Swaps in a minibinder against FapR

The target is the bacterial transcription factor FapR.

Target sequence: MSGKIVKKTERHRLLLEAIQKNPFITDEELAEILQVSIPTIRLDRLELSIPEVRKRTREMASHFFGVSQSLGAQEIVGEIIEIEPGKRGLSLLETDQSMCLQKCNIIRGHIIFAQANSLANAIVDVQVALTGKTEFTFLRTVRAGEKLIAKAQVLEKKGHRFFIEVVVRSKEEIVAKGIFVIHGMTLEMANYLKLLKDEE

Starting binder: SEEQKKAKENVEKNRDQFEKYFTKKQLKKFNKYVGTKTPDELVAAAAEILYAEADDDFQRYFIAQIIKFLRFLLFQ

Modelled complex:
């Protein structure tokens, strides 16, 4: 109804509904819809602990683009540079002497494999990723101090299976590559199968 | 039948889960049975559809886990 002022509690409810429906809505737009001043909207957001639109947009983008759905940061070998879940990812591993064979300046092969495998699992857009099969080839040795860029790409998804290519480079040279067949499992399925850890 | 109707309701209630584990082609095949089959018959159909394209041992193991979970969903 034109000109009718709503109670603060009802205004807060409408504000929450509007933000839920359009997370990108600005304070200006909210003020127009709710027929109040922009400062009133800002006070309402403060009282409701709702961040400004720029922060909401960043948090949404971080949630759906650039964050692994399947692995936490400590489970990844190397550092994630970029992730597009269900499609591709990029990681950096800075090698050092602690990763070498005891007798020579050569990075242990399982370190390079772990970078590739963890990245392949990290790009799956399901909450639990299991490596089922892999064919991985080492093309040359890697010395301590080399920086390894792994690039993973989903070649095909067949239901619960992801076929992922990973290529590992030092500068312009490929040092290892492989195909990973990763199986995706939802938290609901994992819970039913009693695979989730108990909360302490 | 009441079993058939209940099974259809459980598929629809859990559509997101069924879509995660079937390809588009497999889901189309499976959906032909929804509404006309009992929960046990749907489990059998799901198994037939999923195993038909299985090509390694880990995949067969994983399919077995999927079928256990889908059975749970269909008998809710």

All structures and binding effects described here are computed, and none is measured.

1. Q: If binder swaps Q17→V and D55→P were the only differences from the parent (the best design so far), would predicted binding stay the same? A: No, it would fall sharply. Q17, in helix 1, hydrogen-bonds to target T186 and touches E188, while loop residue D55 forms a salt bridge with target R161. Neither new side chain can make those polar bonds. The candidate has no reliable pose, and either swap could be responsible.

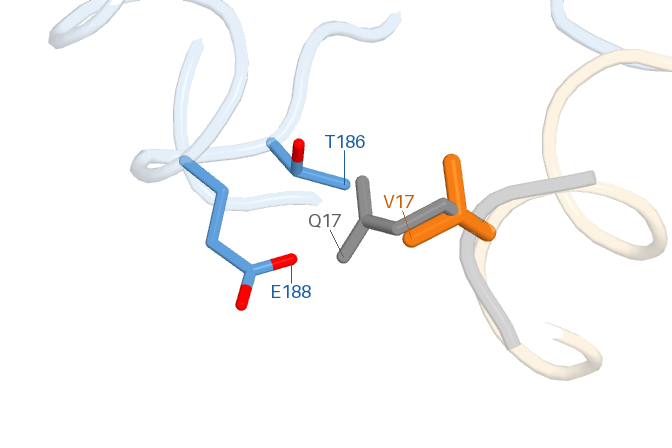
Q17→V beside target T186 and E188, with the old side chain gray, the new one orange and target residues blue. Each close-up shows one of several predicted models, with close polar atoms joined by dashes; the text counts only contacts that most of the models share.

2. Q: After Q17→I and F69→S, does predicted binding go down? A: Yes, a long way, and again the pose is uncertain. Isoleucine cannot make Q17's hydrogen bond, and serine is far smaller than F69, which lies in helix 4 against the target's helical E188, M189 and Y192. The two effects cannot be separated.

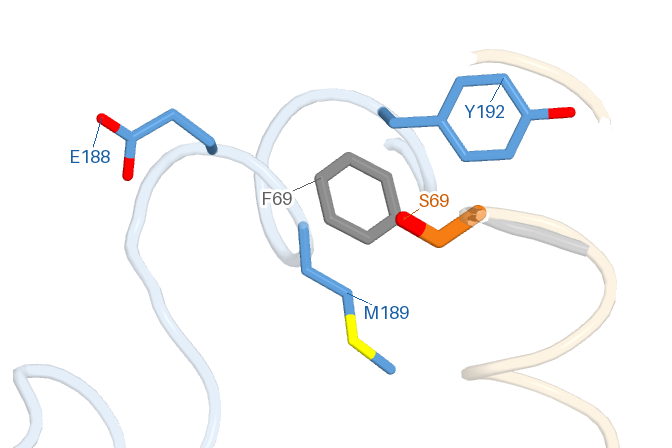
F69→S laid onto the earlier design's pose, with target E188, M189 and Y192.

3. Q: Should Q65→F bind worse than the parent? A: Yes, it is predicted to. In helix 4, Q65 only grazes target M189 and L193. Phenylalanine packs against both, but binder I66 loses M189. The ring may be crowding a neighbor out of a useful contact.

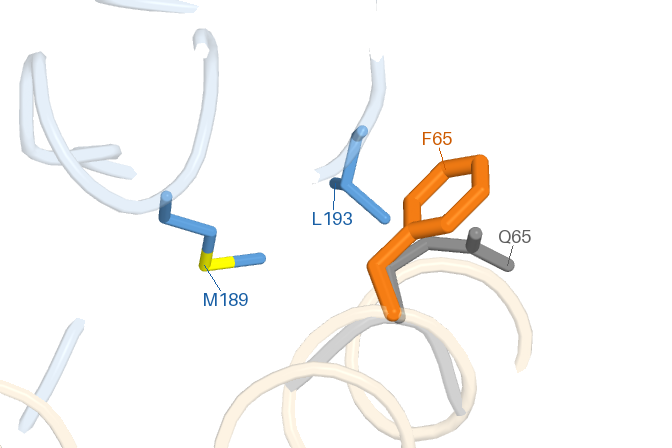
Q65→F with target M189 and L193.

4. Q: With N31→D alone, would predicted binding stay the same? A: Yes, roughly. Neither side chain at this helix 2 position keeps contact with the target, so the added charge probably has little to act on.

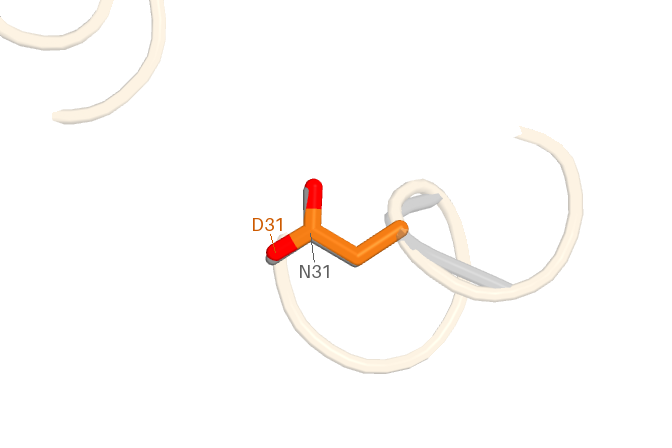
N31→D, with the old binder laid onto the new pose and no target residue close enough to draw.

5. Q: Does Q17→K lower predicted binding? A: No, it stays about level. Lysine gives up target T186 but forms a salt bridge with E188, and binder Q65 and K68 pick up L193. The gains seem to offset the loss, so the hydrogen bond to T186 is replaceable. The parent keeps Q17.

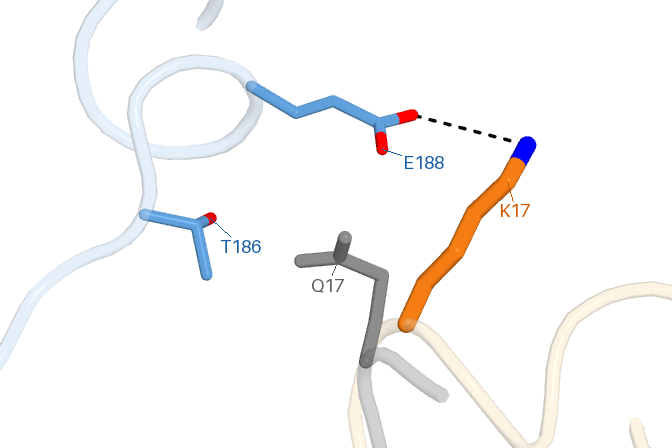
Q17→K with target T186 and E188.

6. Q: Is A64→D expected to bind worse than the parent? A: No, it is expected to bind better, and it becomes the new parent. Neither alanine nor aspartate at this helix 4 position touches the target consistently, so the contacts do not explain the gain.

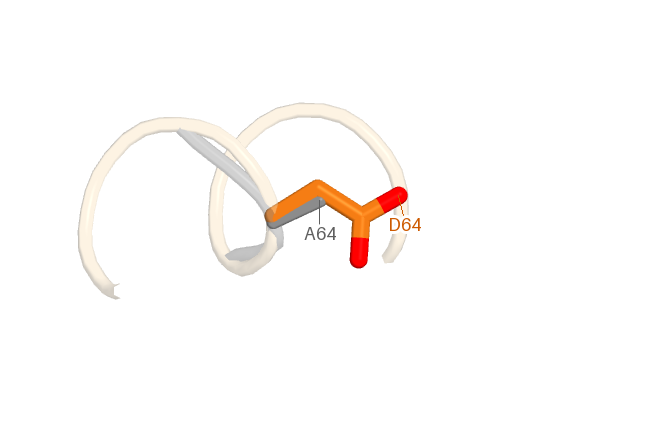
A64→D, with no target residue close enough to draw.

7. Q: Would I66→V and F69→M together leave predicted binding unchanged? A: No, it would drop steeply. Both sit in helix 4. The shorter valine keeps target M189 but loses H160, and methionine keeps M189 and Y192 but loses E188. Binder Y21 also stops packing against T186. Both swaps remain hydrophobic, which suggests that size and shape matter here too.

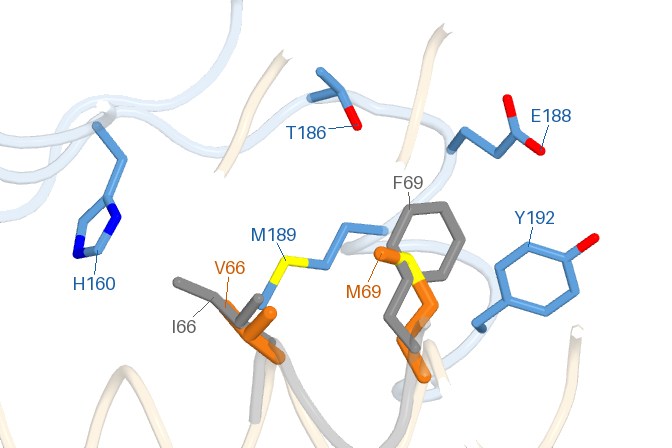
I66→V and F69→M with target H160, T186, E188, M189 and Y192.

8. Q: After F62→V, does predicted binding go down? A: Yes, it does. From helix 4, F62 spans target L130, H160, H183 and M185, whereas valine reaches only H183. Binder Y21 also loses a backbone hydrogen bond with target H160. Valine appears too small to cover this patch.

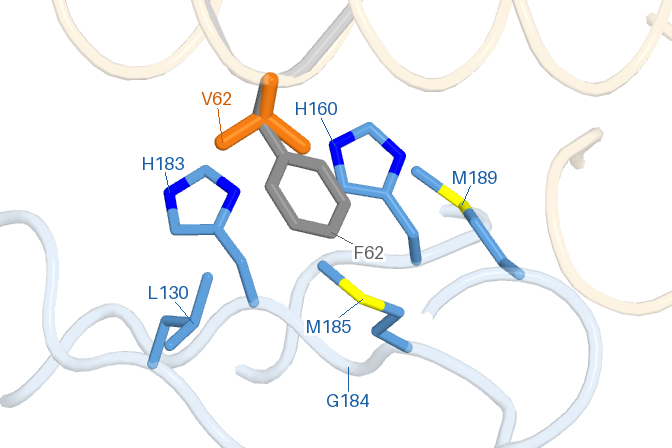
F62→V with target L130, H160, H183 and M185.

9. Q: Should the candidate with K20→F and F22→L bind worse than the parent? A: No, it is predicted to bind better, and both swaps carry forward. In helix 1, K20 touches only target T186, while F20 also covers V126, H160, G184 and M185. Loop residue F22 just brushes target G159, and L22 makes no lasting contact. Binder Q59 shifts its hydrogen bond from R161 to H183. The new ring's broad packing is a plausible cause, though this pair does not isolate it.

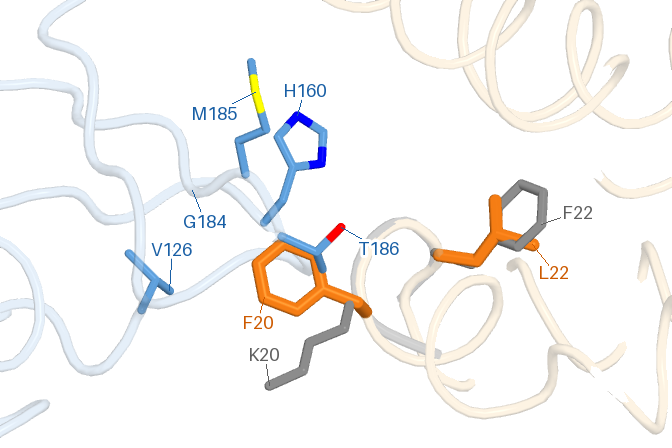
K20→F and F22→L, with the old binder laid onto the new pose, beside target V126, H160, G184, M185 and T186.

10. Q: If Q59→H were the only change, would predicted binding stay the same? A: No, it would rise, making this the new parent. Both helix 4 side chains pack against R161 and H183 on the target's strands. Histidine loses the hydrogen bond to H183, and binder Y21 loses a backbone hydrogen bond with H160. The ring may fit more snugly, but the contacts show no clear reason for the gain.

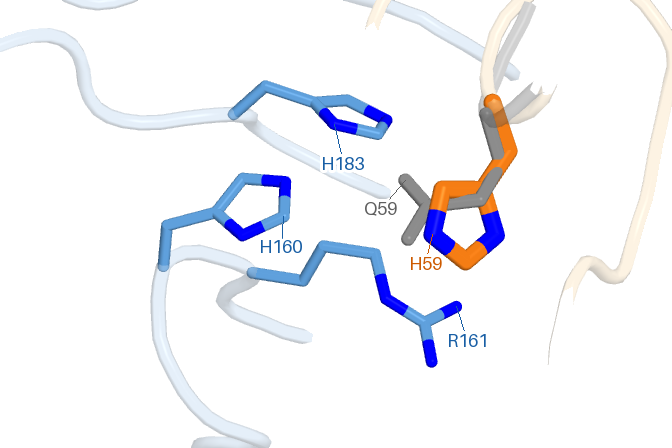
Q59→H with target H160, R161 and H183.

11. Q: Does F72→Y reduce predicted binding? A: No, it holds about steady. Either ring, late in helix 4, rests against target Y192, and the added hydroxyl finds no new partner. The parent keeps F72.

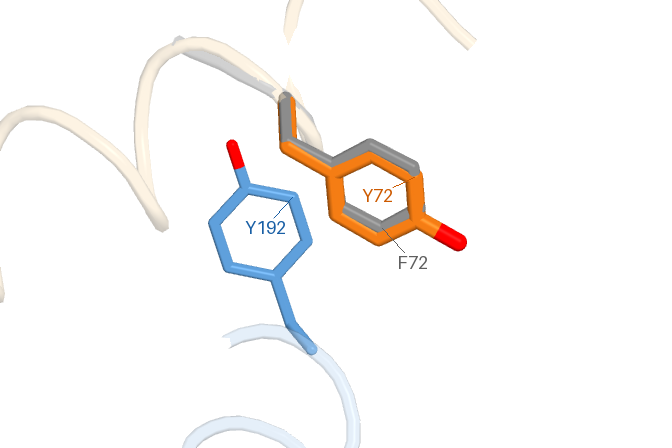
F72→Y with target Y192.

12. Q: Is F20→V expected to bind worse than the parent? A: Yes, it is. Valine keeps the backbone-to-backbone hydrogen bond with target H160 and the contact with T186, but no longer packs against V126, H160, G184 or M185. This single swap supports the idea that the ring's reach helps in candidate 9.

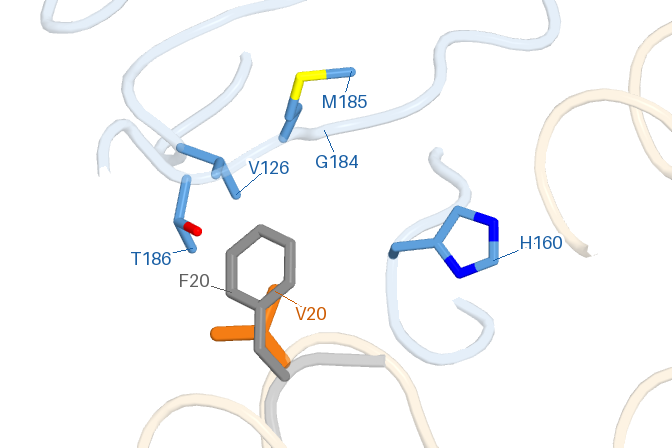
F20→V with target V126, H160, G184, M185 and T186.

13. Q: Would H59→D leave predicted binding where it is? A: Yes, more or less. Aspartate trades histidine's packing for a salt bridge with target R161 and a hydrogen bond to H183. Binder Y21 and E53 also gain backbone hydrogen bonds with H160 and R161, respectively. Charge pairing and ring packing seem to serve about equally here, and H59 stays.

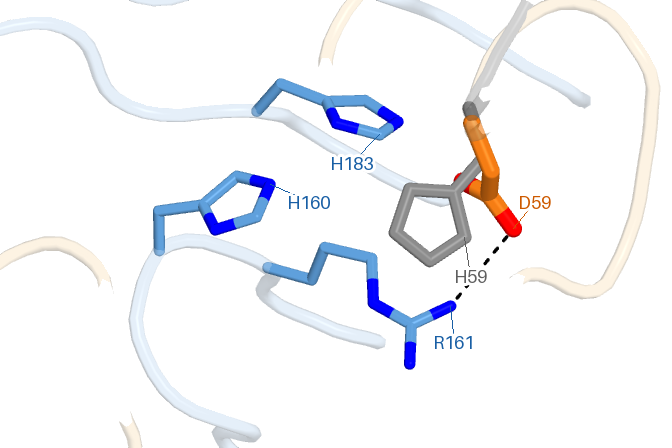
H59→D with target H160, R161 and H183.

14. Q: With F69→M by itself, does predicted binding go down? A: Yes, it declines. Methionine holds target M189 and Y192 but misses E188, and new contacts from binder F62 to M189 and Q65 to L193 do not make up for the swap. A flexible chain probably covers this helix less well than a flat ring. The loss is smaller than in candidate 7, hinting that I66→V also costs something, although the parents differ.

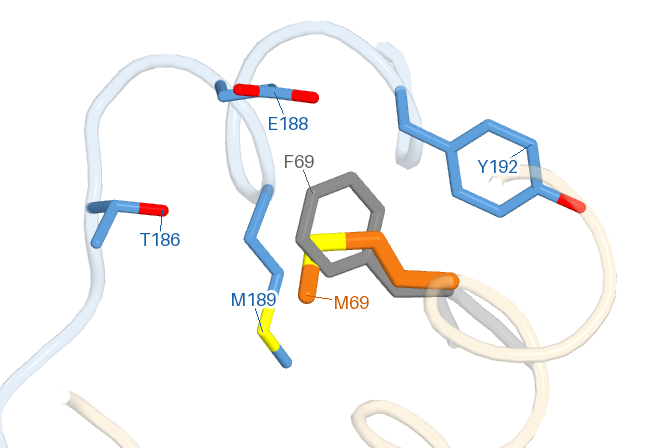
F69→M with target E188, M189 and Y192.

15. Q: Should F69→A bind worse than the parent? A: Yes, far worse by prediction. Alanine touches only target M189, losing E188 and Y192. Binder L73 now packs against Y192 and Q76 hydrogen-bonds to it, without rescuing the candidate. The order of phenylalanine, methionine and alanine suggests that position 69 needs bulk, which also fits the serine in candidate 2.

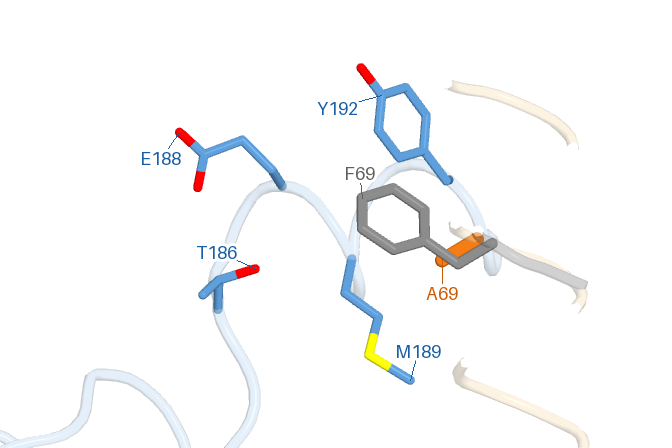
F69→A with target E188, M189 and Y192.

16. Q: If Y21→H and F58→Y were the only differences, would predicted binding stay the same? A: No, it would be much weaker. In helix 1, Y21 packs against target H160, M185, T186 and M189 and hydrogen-bonds to T186, including its backbone. Histidine retains only M189. In helix 4, Y58 keeps G132 and H183 but loses F58's contact with L130. Binder Q17, F20 and F62 also lose E188, M185 and L130, respectively. Position 21 gives up more, but neither swap is tested alone.

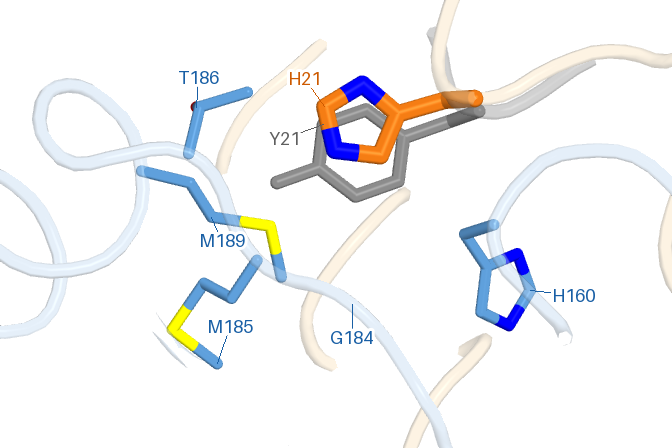
Y21→H with target H160, M185, T186 and M189.

The best design overall is candidate 10, which carries K20→F, F22→L, Q59→H and A64→D. It has a confidently modelled interface and is predicted to bind far better than the starting binder.

Final binder: SEEQKKAKENVEKNRDQFEFYLTKKQLKKFNKYVGTKTPDELVAAAAEILYAEADDDFHRYFIDQIIKFLRFLLFQ

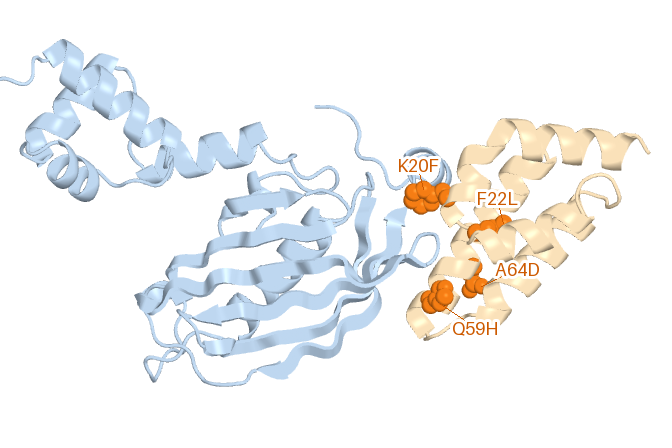
The final complex, with the target pale blue, the binder pale orange and side chains that differ from the start as orange spheres.

Against FapR, the predictions favor large aromatic side chains on binder helices 1 and 4. F20 covers the target from V126 to the G184–T186 stretch, F62 spans L130, H160, H183 and M185, and F69 lies along E188, M189 and Y192. Each is predicted to bind worse when made smaller. Y21, F58 and I66 also look worth keeping, though the evidence comes only from paired swaps.

The polar positions allow more choice. Histidine or aspartate suits binder 59 opposite target R161 and H183, and glutamine or lysine suits binder 17 near E188. Either phenylalanine or tyrosine serves at 72. The best design also retains D55's salt bridge with R161 and carries D64, whose predicted benefit is unexplained.

The predictions argue against shrinking the central rings, placing phenylalanine at 65, or combining a branched hydrophobic residue at 17 with the loss of D55 or F69.